# A three-helix minibinder against a Rhodococcus DUF3237 protein

The target was a DUF3237 domain-containing protein from Rhodococcus.

Target sequence: MQNLWIARDVRPVVCYNGAMSHTSTESIPSLRHVLSVDFDTERTASPGHPEGNRYLLTATGGRFRGEGPDGFFDGVVNSASDWVTQHPDGSMSLDVRAQLQTSDGTVILMTYDGVSADGQVHTAPRFSAPSESAFAWMNRLVCISVGTVRNGGVSYTVYTLA

The site under study combined β-strand surface with neighbouring loops, including a stretch near the amino terminus. The binder was a 75-residue protein of three helices, for which no binding arrangement could initially be modelled with confidence.

Starting binder: SLRDDLDFYLRYLYRLADRMSADDDDPEARRLVQRIVNAANNFVDSDDPTPAQLAEIRALLRRLQDRYRRWRRRR

Predicted structure:
Amino acid sequence: MQNLWIARDVRPVVCYNGAMSHTSTESIPSLRHVLSVDFDTERTASPGHPEGNRYLLTATGGRFRGEGPDGFFDGVVNSASDWVTQHPDGSMSLDVRAQLQTSDGTVILMTYDGVSADGQVHTAPRFSAPSESAFAWMNRLVCISVGTVRNGGVSYTVYTLA
Amino acid sequence: SLRDDLDFYLRYLYRLADRMSADDDDPEARRLVQRIVNAANNFVDSDDPTPAQLAEIRALLRRLQDRYRRWRRRR
């Protein structure tokens, strides 16, 4: 059904993600977008550790945006560190601790491990928000994310079960 | 990027306007939607769009969101 409030002459290109569905003998749960975060990072290499080559990524900035039960929210990355291990087979294990801050000042901690292999970055983020904040709902999420490496940073789209 | 942020705001706007237009009795909300659309078109048509233009769109969207929260509580 067309929305009568929006003129047809809006021209921004919008990529719309439809729900993915499969036919199987078991149901496949749907995902719901929680937030997307863009980390701007600097990288330092430290090769030759017993576990393999190490890379240390430190955030120089970043932003995030998402949708919660009270509407959209957004903010900035105050800090983040990723303690990467590159294994002998070329895959990488991620170990990230990030501090996000919403535009109204709420600090949300985002932590995750993950794997970078075969051109794909997948992680399992957890969030910690103050119990009395409007973001306490994030404390109960079980999430997955998809990362995209770019020049000077990395971006993640975070999902939970719908 | 500023364009990725705009795309997110517009997707949210479309969903919000769809929910609010079900009771077509809110001319202030309609005016806000039109202002956001106009600002978004100006952003897209600009050769050098600015963070200030995006901040205006965000502020208008916040006003619409606040109005939606009031509308939802009355139902």

No affinity was measured for any variant; all structures and outcomes are predictions. Each variant was made by mutating the running best, at first the starting binder, and was compared with it.

## 1. Tyr9Arg and Ala29Trp

Tyr9Arg and Ala29Trp were evaluated together, and the predicted effect on binding was unfavorable. The first put a positive charge in place of an aromatic ring on helix 1, and the second added bulk to helix 2. Neither binder had a reliable placement on the target, so contacts could not explain the decline. The pair was discarded.

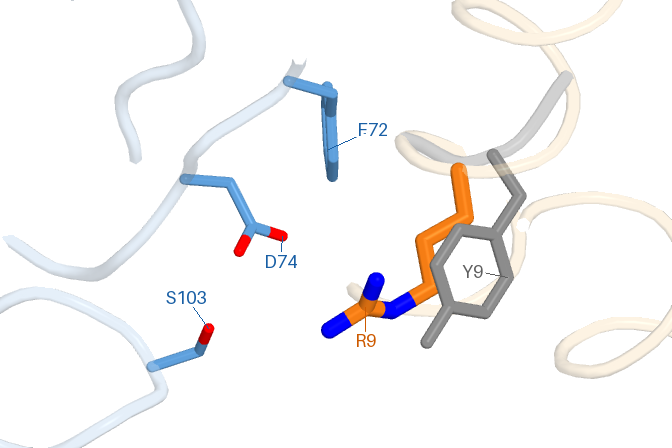
Tyr9Arg near target Phe72, Asp74 and Ser103, with the old binder overlaid on the new pose; in all close-ups the old side chain is gray, the new one orange and the target's residues blue. The close-ups each come from a single predicted structure, whose polar contacts are dashed; a bond that most other predictions lack is treated as absent in the text.

## 2. Phe8Ala

The Phe8Ala variant had lower predicted affinity than the running best. The mutation cut a large hydrophobic side chain on helix 1 down to a methyl group. Lost nonpolar surface may have mattered, but the docking remained too uncertain to say where. Phe8 was retained.

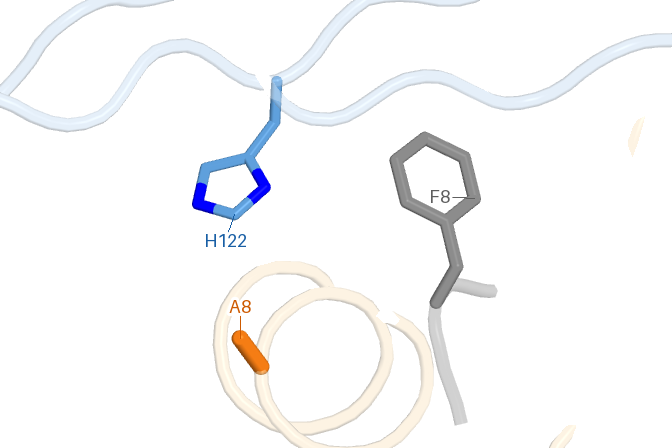
Phe8Ala and target His122, with the old binder overlaid on the new pose.

## 3. Phe8Met and Arg30Met

With Phe8Met and Arg30Met, the modelled complex weakened. Methionine kept position 8 hydrophobic but removed its ring, while helix 2 lost a charge at position 30. No dependable pose emerged, and the pair was dropped. Both replacements of Phe8 had fared worse, hinting that the ring was useful, although this variant did not isolate it.

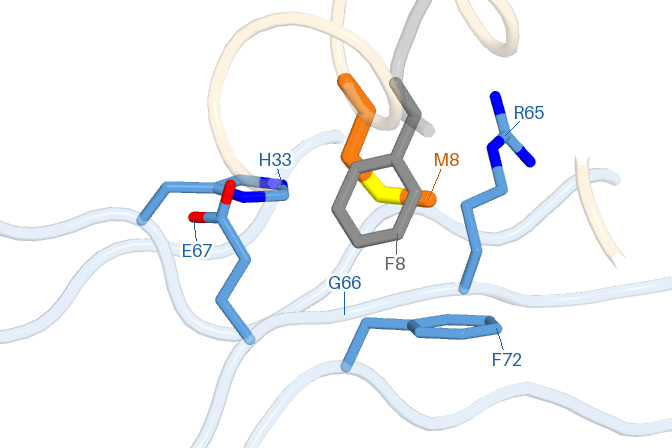
Phe8Met with target His33, Arg65, Gly66, Glu67 and Phe72.

## 4. Arg62Tyr

Arg62Tyr was assessed for its effect on binding, and the prediction was neutral. Exchanging a flexible cation for a phenol ring on helix 3 left the binder's placement unresolved, so the result said little about this position's needs. Arg62 stayed.

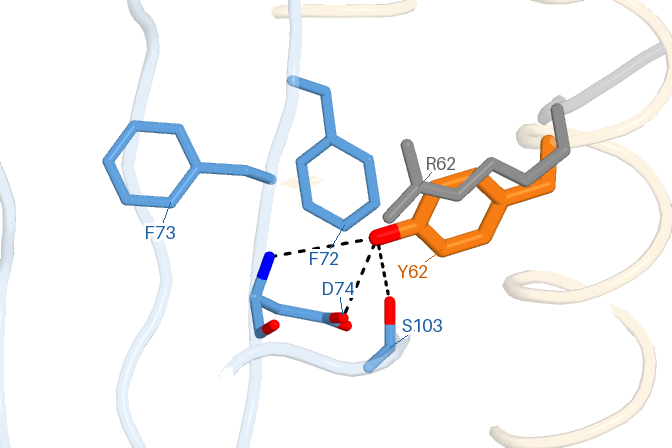
Arg62Tyr with target Phe72, Phe73, Asp74 and Ser103.

## 5. Leu2Met and Ala29Leu

The variant carrying Leu2Met and Ala29Leu had a computed affinity similar to that of the running best. Neither the conservative exchange at the start of helix 1 nor the larger aliphatic group on helix 2 brought a well-defined interface. Neither was kept.

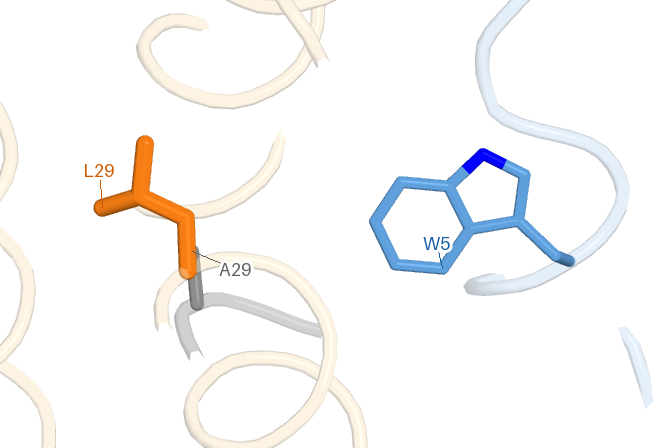
Ala29Leu beside target Trp5.

## 6. Tyr14Trp and Arg30Met

After Tyr14Trp and Arg30Met, the complex was predicted to be about as stable as before. A larger ring on helix 1 and an uncharged side chain on helix 2 still gave no trustworthy contacts to interpret. The starting binder remained the running best.

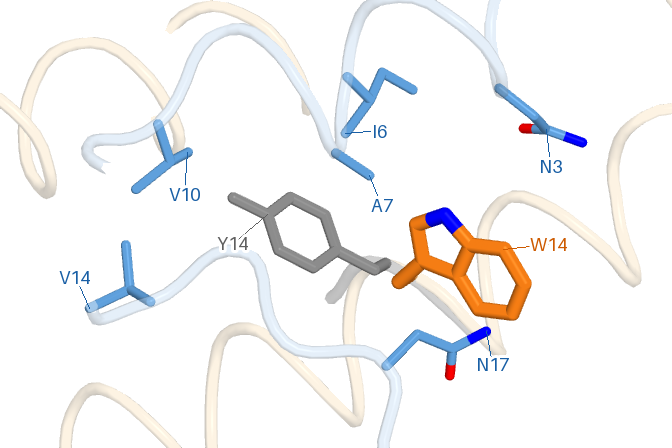
Tyr14Trp with target Asn3, Ile6, Ala7, Val10, Val14 and Asn17.

## 7. Leu6Phe and Tyr12Trp

Leu6Phe and Tyr12Trp, both on helix 1, were evaluated together, and the predicted effect was strongly favorable. The binder now adopted a defined pose. Its Phe6 rested against target Val14, while its Trp12 hydrogen-bonded to target Glu67 and lay across Glu67, Asp70, Gly71 and Phe72.

An indole plausibly suited this patch because its broad face can cover the backbone exposed at a glycine while its NH donates a hydrogen bond. Trp12 had the more extensive contacts, but neither mutation was tested alone. Both were carried forward in the new running best.

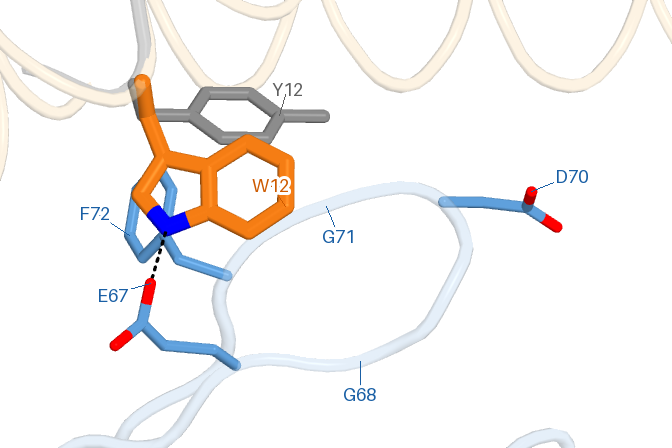
Tyr12Trp with target Glu67, Gly68, Asp70, Gly71 and Phe72.

## 8. Ala40Met

The Ala40Met variant had much lower predicted affinity than the running best. On helix 2, Ala40 had touched target Val10, whereas methionine found no lasting partner and the binder shifted. Binder Phe8, Tyr9 and Leu10 lost their packing against target Glu67, Phe72 and Val10, respectively.

New contacts, including salt bridges from binder Asp5 to target Arg63 and binder Arg19 to target Glu67, did not compensate. The longer side chain probably could not fit in the original arrangement, and it was rejected.

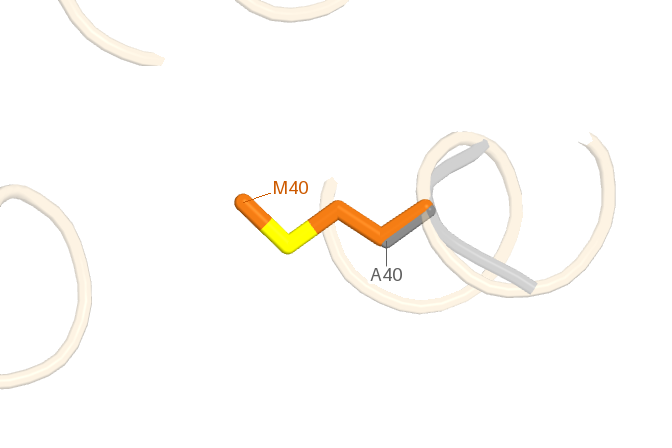
Ala40Met, with the old binder overlaid on the new pose and no target residue near enough to be drawn.

## 9. Ala40Gly

Owing to Ala40Gly, the modelled complex strengthened. The contacts did not explain this gain: position 40 lost its steady contact with target Val10, and binder Val44 no longer leaned on target Arg11.

Glycine usually costs a helix some stability, yet here it outperformed alanine, which had outperformed methionine. That order suggested a tight spot where less bulk let helix 2 settle more comfortably. Gly40 joined Phe6 and Trp12 in the running best.

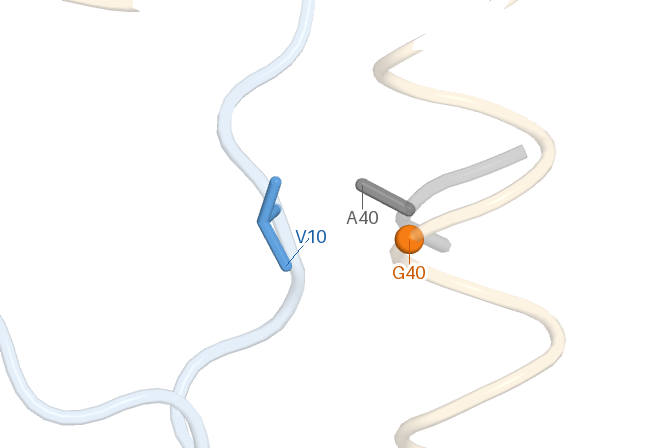
Ala40Gly beside target Val10.

## 10. Asp24Pro and Arg62Tyr

Asp24Pro and Arg62Tyr were assessed as a pair, and the prediction was strongly unfavorable. In a binder loop, Asp24 had only grazed target Trp5, and proline made no persistent contact. On helix 3, Arg62 had lain against target Phe72; tyrosine instead packed against target Asp74 and hydrogen-bonded to it and to Ser103.

The binder moved, losing the packing of its Phe8 on target Glu67 and its Tyr9 on target Phe72, along with the hydrogen bond from its Trp12. It gained other contacts, including two salt bridges, but was set aside.

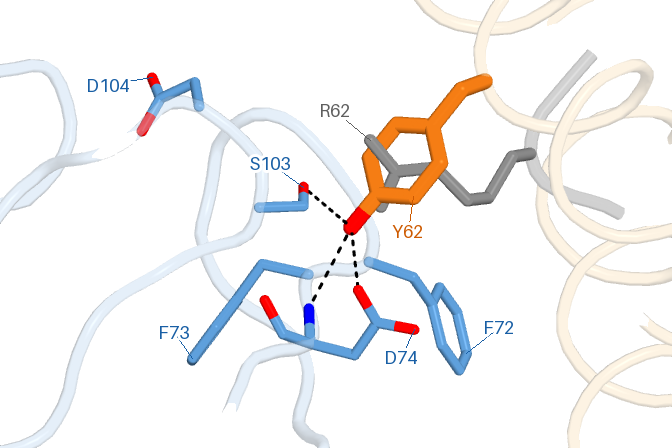
Arg62Tyr with target Phe72, Phe73, Asp74, Ser103 and Asp104.

## 11. Ser21Gly and Arg62Tyr

The variant combining Ser21Gly and Arg62Tyr had a computed affinity far below that of the running best. Glycine on helix 1 gave up the serine's contact with target Trp5, and Tyr62 again turned to hydrogen bonding with target Asp74.

In the displaced pose, binder Tyr9 and Arg58 left target Phe72, and binder Phe8 left target Glu67. Suspicion fell on the mutation shared with the previous variant, although the effects could not be separated here. Neither mutation was kept.

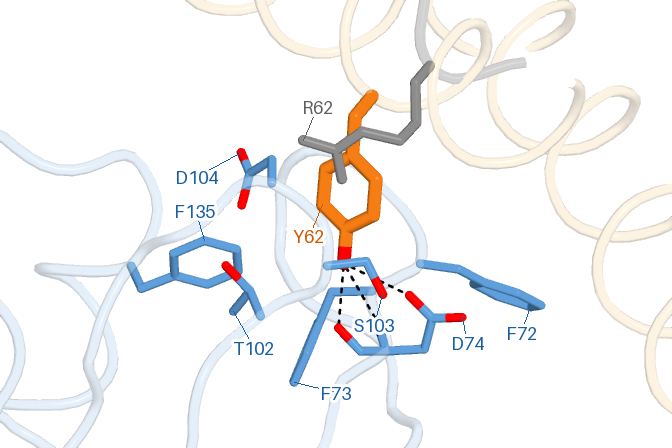
Arg62Tyr with target Phe72, Phe73, Asp74, Thr102, Ser103, Asp104 and Phe135.

## 12. Arg62Tyr

With Arg62Tyr alone, the modelled complex weakened sharply. Tyrosine once more traded target Phe72 for packing and hydrogen bonds at Asp74 and Ser103. The binder slid, and its Phe8, Tyr9 and Trp12 lost the same interactions as in variant 10.

This mutation was therefore sufficient for a large decline. Arginine's flexible chain and flat cationic tip may suit an aromatic ring in acidic surroundings, whereas tyrosine's new bonds apparently came at the expense of helix 1. The neutral result in variant 4 probably reflected the absence of a settled interface to disrupt. Arg62 was retained.

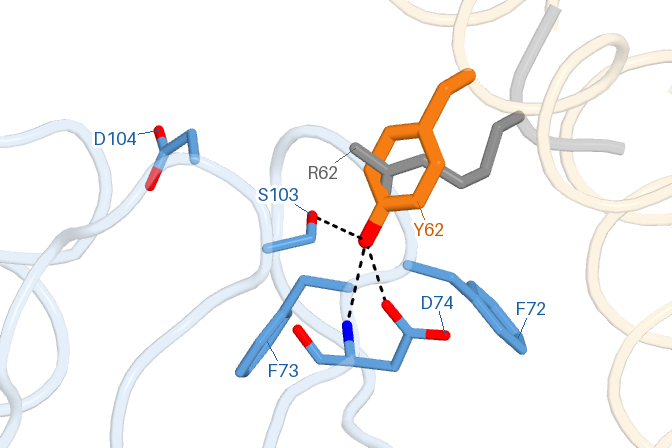
Arg62Tyr with target Phe72, Phe73, Asp74, Ser103 and Asp104.

## 13. Phe6Leu and Val33Tyr

Phe6Leu and Val33Tyr were evaluated together, and the predicted effect was strongly unfavorable. Binder Phe6 had no steady target contact in the running best, and leucine made none either. On helix 2, Val33 had brushed target Trp5 and Ile6; tyrosine pressed against both and hydrogen-bonded to the Ile6 backbone.

The pose shifted, bringing binder Asp5 near the like charge of target Asp38. Binder Arg58 lost target Phe72 and Ser103, and binder Arg19 lost its bond to the backbone of target Pro69. The bulky tyrosine may have levered the binder aside, but the reversion at position 6 could also have contributed. Both were discarded.

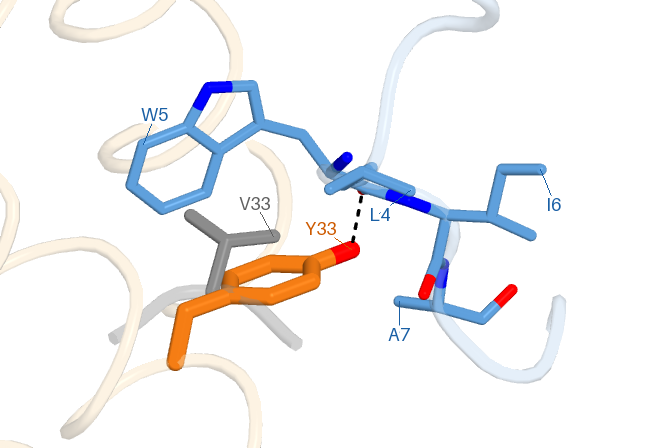
Val33Tyr with target Leu4, Trp5, Ile6 and Ala7.

## 14. Tyr9Phe

The Tyr9Phe variant had far lower predicted affinity than the running best. Tyr9 on helix 1 had packed against target Phe72, but phenylalanine met target Trp5 in an altogether different pose.

Only a hydroxyl had been removed, and it had shown no hydrogen bond to the target, so the contacts left the cause unclear. Its polarity may have helped select one orientation over another. Tyr9 stayed.

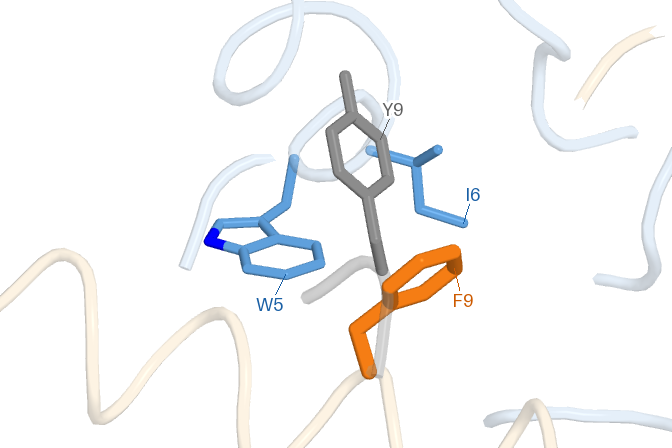
Tyr9Phe with target Trp5 and Ile6, the old binder overlaid on the new pose.

## 15. Arg3Glu and Leu61Ala

With Arg3Glu and Leu61Ala, the modelled complex weakened. The charge reversal on helix 1 ended a glancing contact with target Val13 and Val14. On helix 3, alanine still reached target Phe72, though with less surface than leucine offers.

The binder shifted and gained a hydrogen bond from its Tyr9 to target Asp74, but its Arg19 and Arg58 lost the same contacts as in variant 13. Thinner packing around Phe72 or added negative charge near an acidic site could each have been responsible. The pair was rejected.

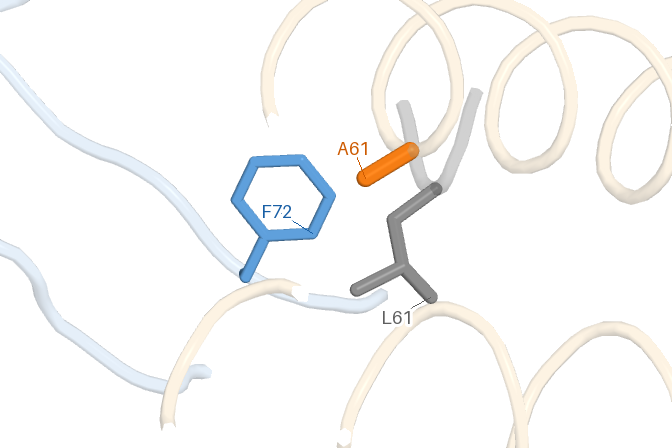
Leu61Ala beside target Phe72.

## 16. Arg3Gln

Arg3Gln was assessed for its effect on binding, and the prediction was neutral. Glutamine lost the arginine's faint contact with target Val13 and Val14 at no evident cost, marking position 3 as peripheral. This pointed to Leu61Ala or the new negative charge in variant 15, without deciding between them. The mutation was not adopted.

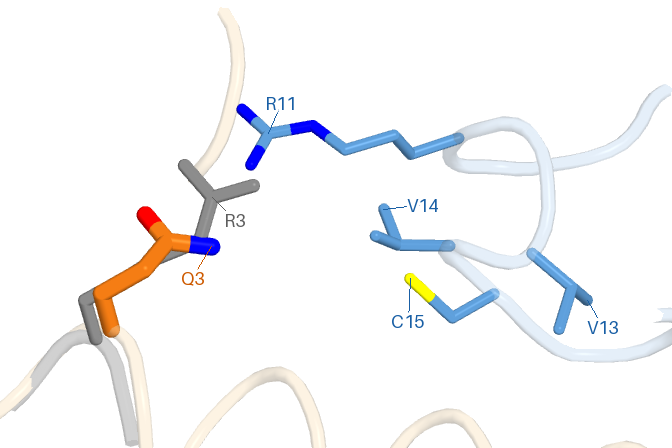
Arg3Gln with target Arg11, Val13, Val14 and Cys15.

## The resulting design

The best design overall was variant 9, carrying Leu6Phe, Tyr12Trp and Ala40Gly. It was predicted to bind far better than the starting binder, through a confidently modelled interface.

Final binder: SLRDDFDFYLRWLYRLADRMSADDDDPEARRLVQRIVNAGNNFVDSDDPTPAQLAEIRALLRRLQDRYRRWRRRR

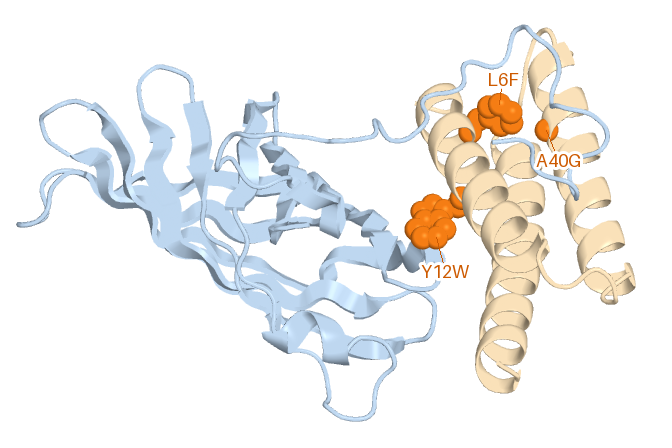
The whole final complex, with the target pale blue, the binder pale orange and side chains that differ from the start as orange spheres.

## What the predictions favored

The predictions favored enclosing target Phe72 with aromatic and aliphatic surface from binder Phe8, Tyr9, Trp12 and Leu61, supplemented by the long polar side chains of Arg58, Arg62 and Gln65. Tyrosine was preferred at position 9 and arginine at 62, while the indole at 12 supplied both packing and a hydrogen bond to target Glu67.

Complementary charges surrounded this core, although they were not tested individually. Binder Arg15, Arg58 and Arg72 paired with target Glu67, Asp74 and Asp70, respectively, and binder Asp5 and Asp45 with target Arg65 and Arg11. A second patch, at target Trp5 and Ile6, was covered by binder Tyr14, Ala17, Met20, Ser21, Ala29 and Arg30. Position 40, near target Val10, did best with no side chain, and position 3 tolerated glutamine.

The predictions argued against bulk at position 40, phenylalanine at 9, tyrosine at 62 and, less certainly, a large ring at 33 or a small residue at 61. New hydrogen bonds and salt bridges did not make up for displacing the binder from its packing around target Phe72 and Glu67.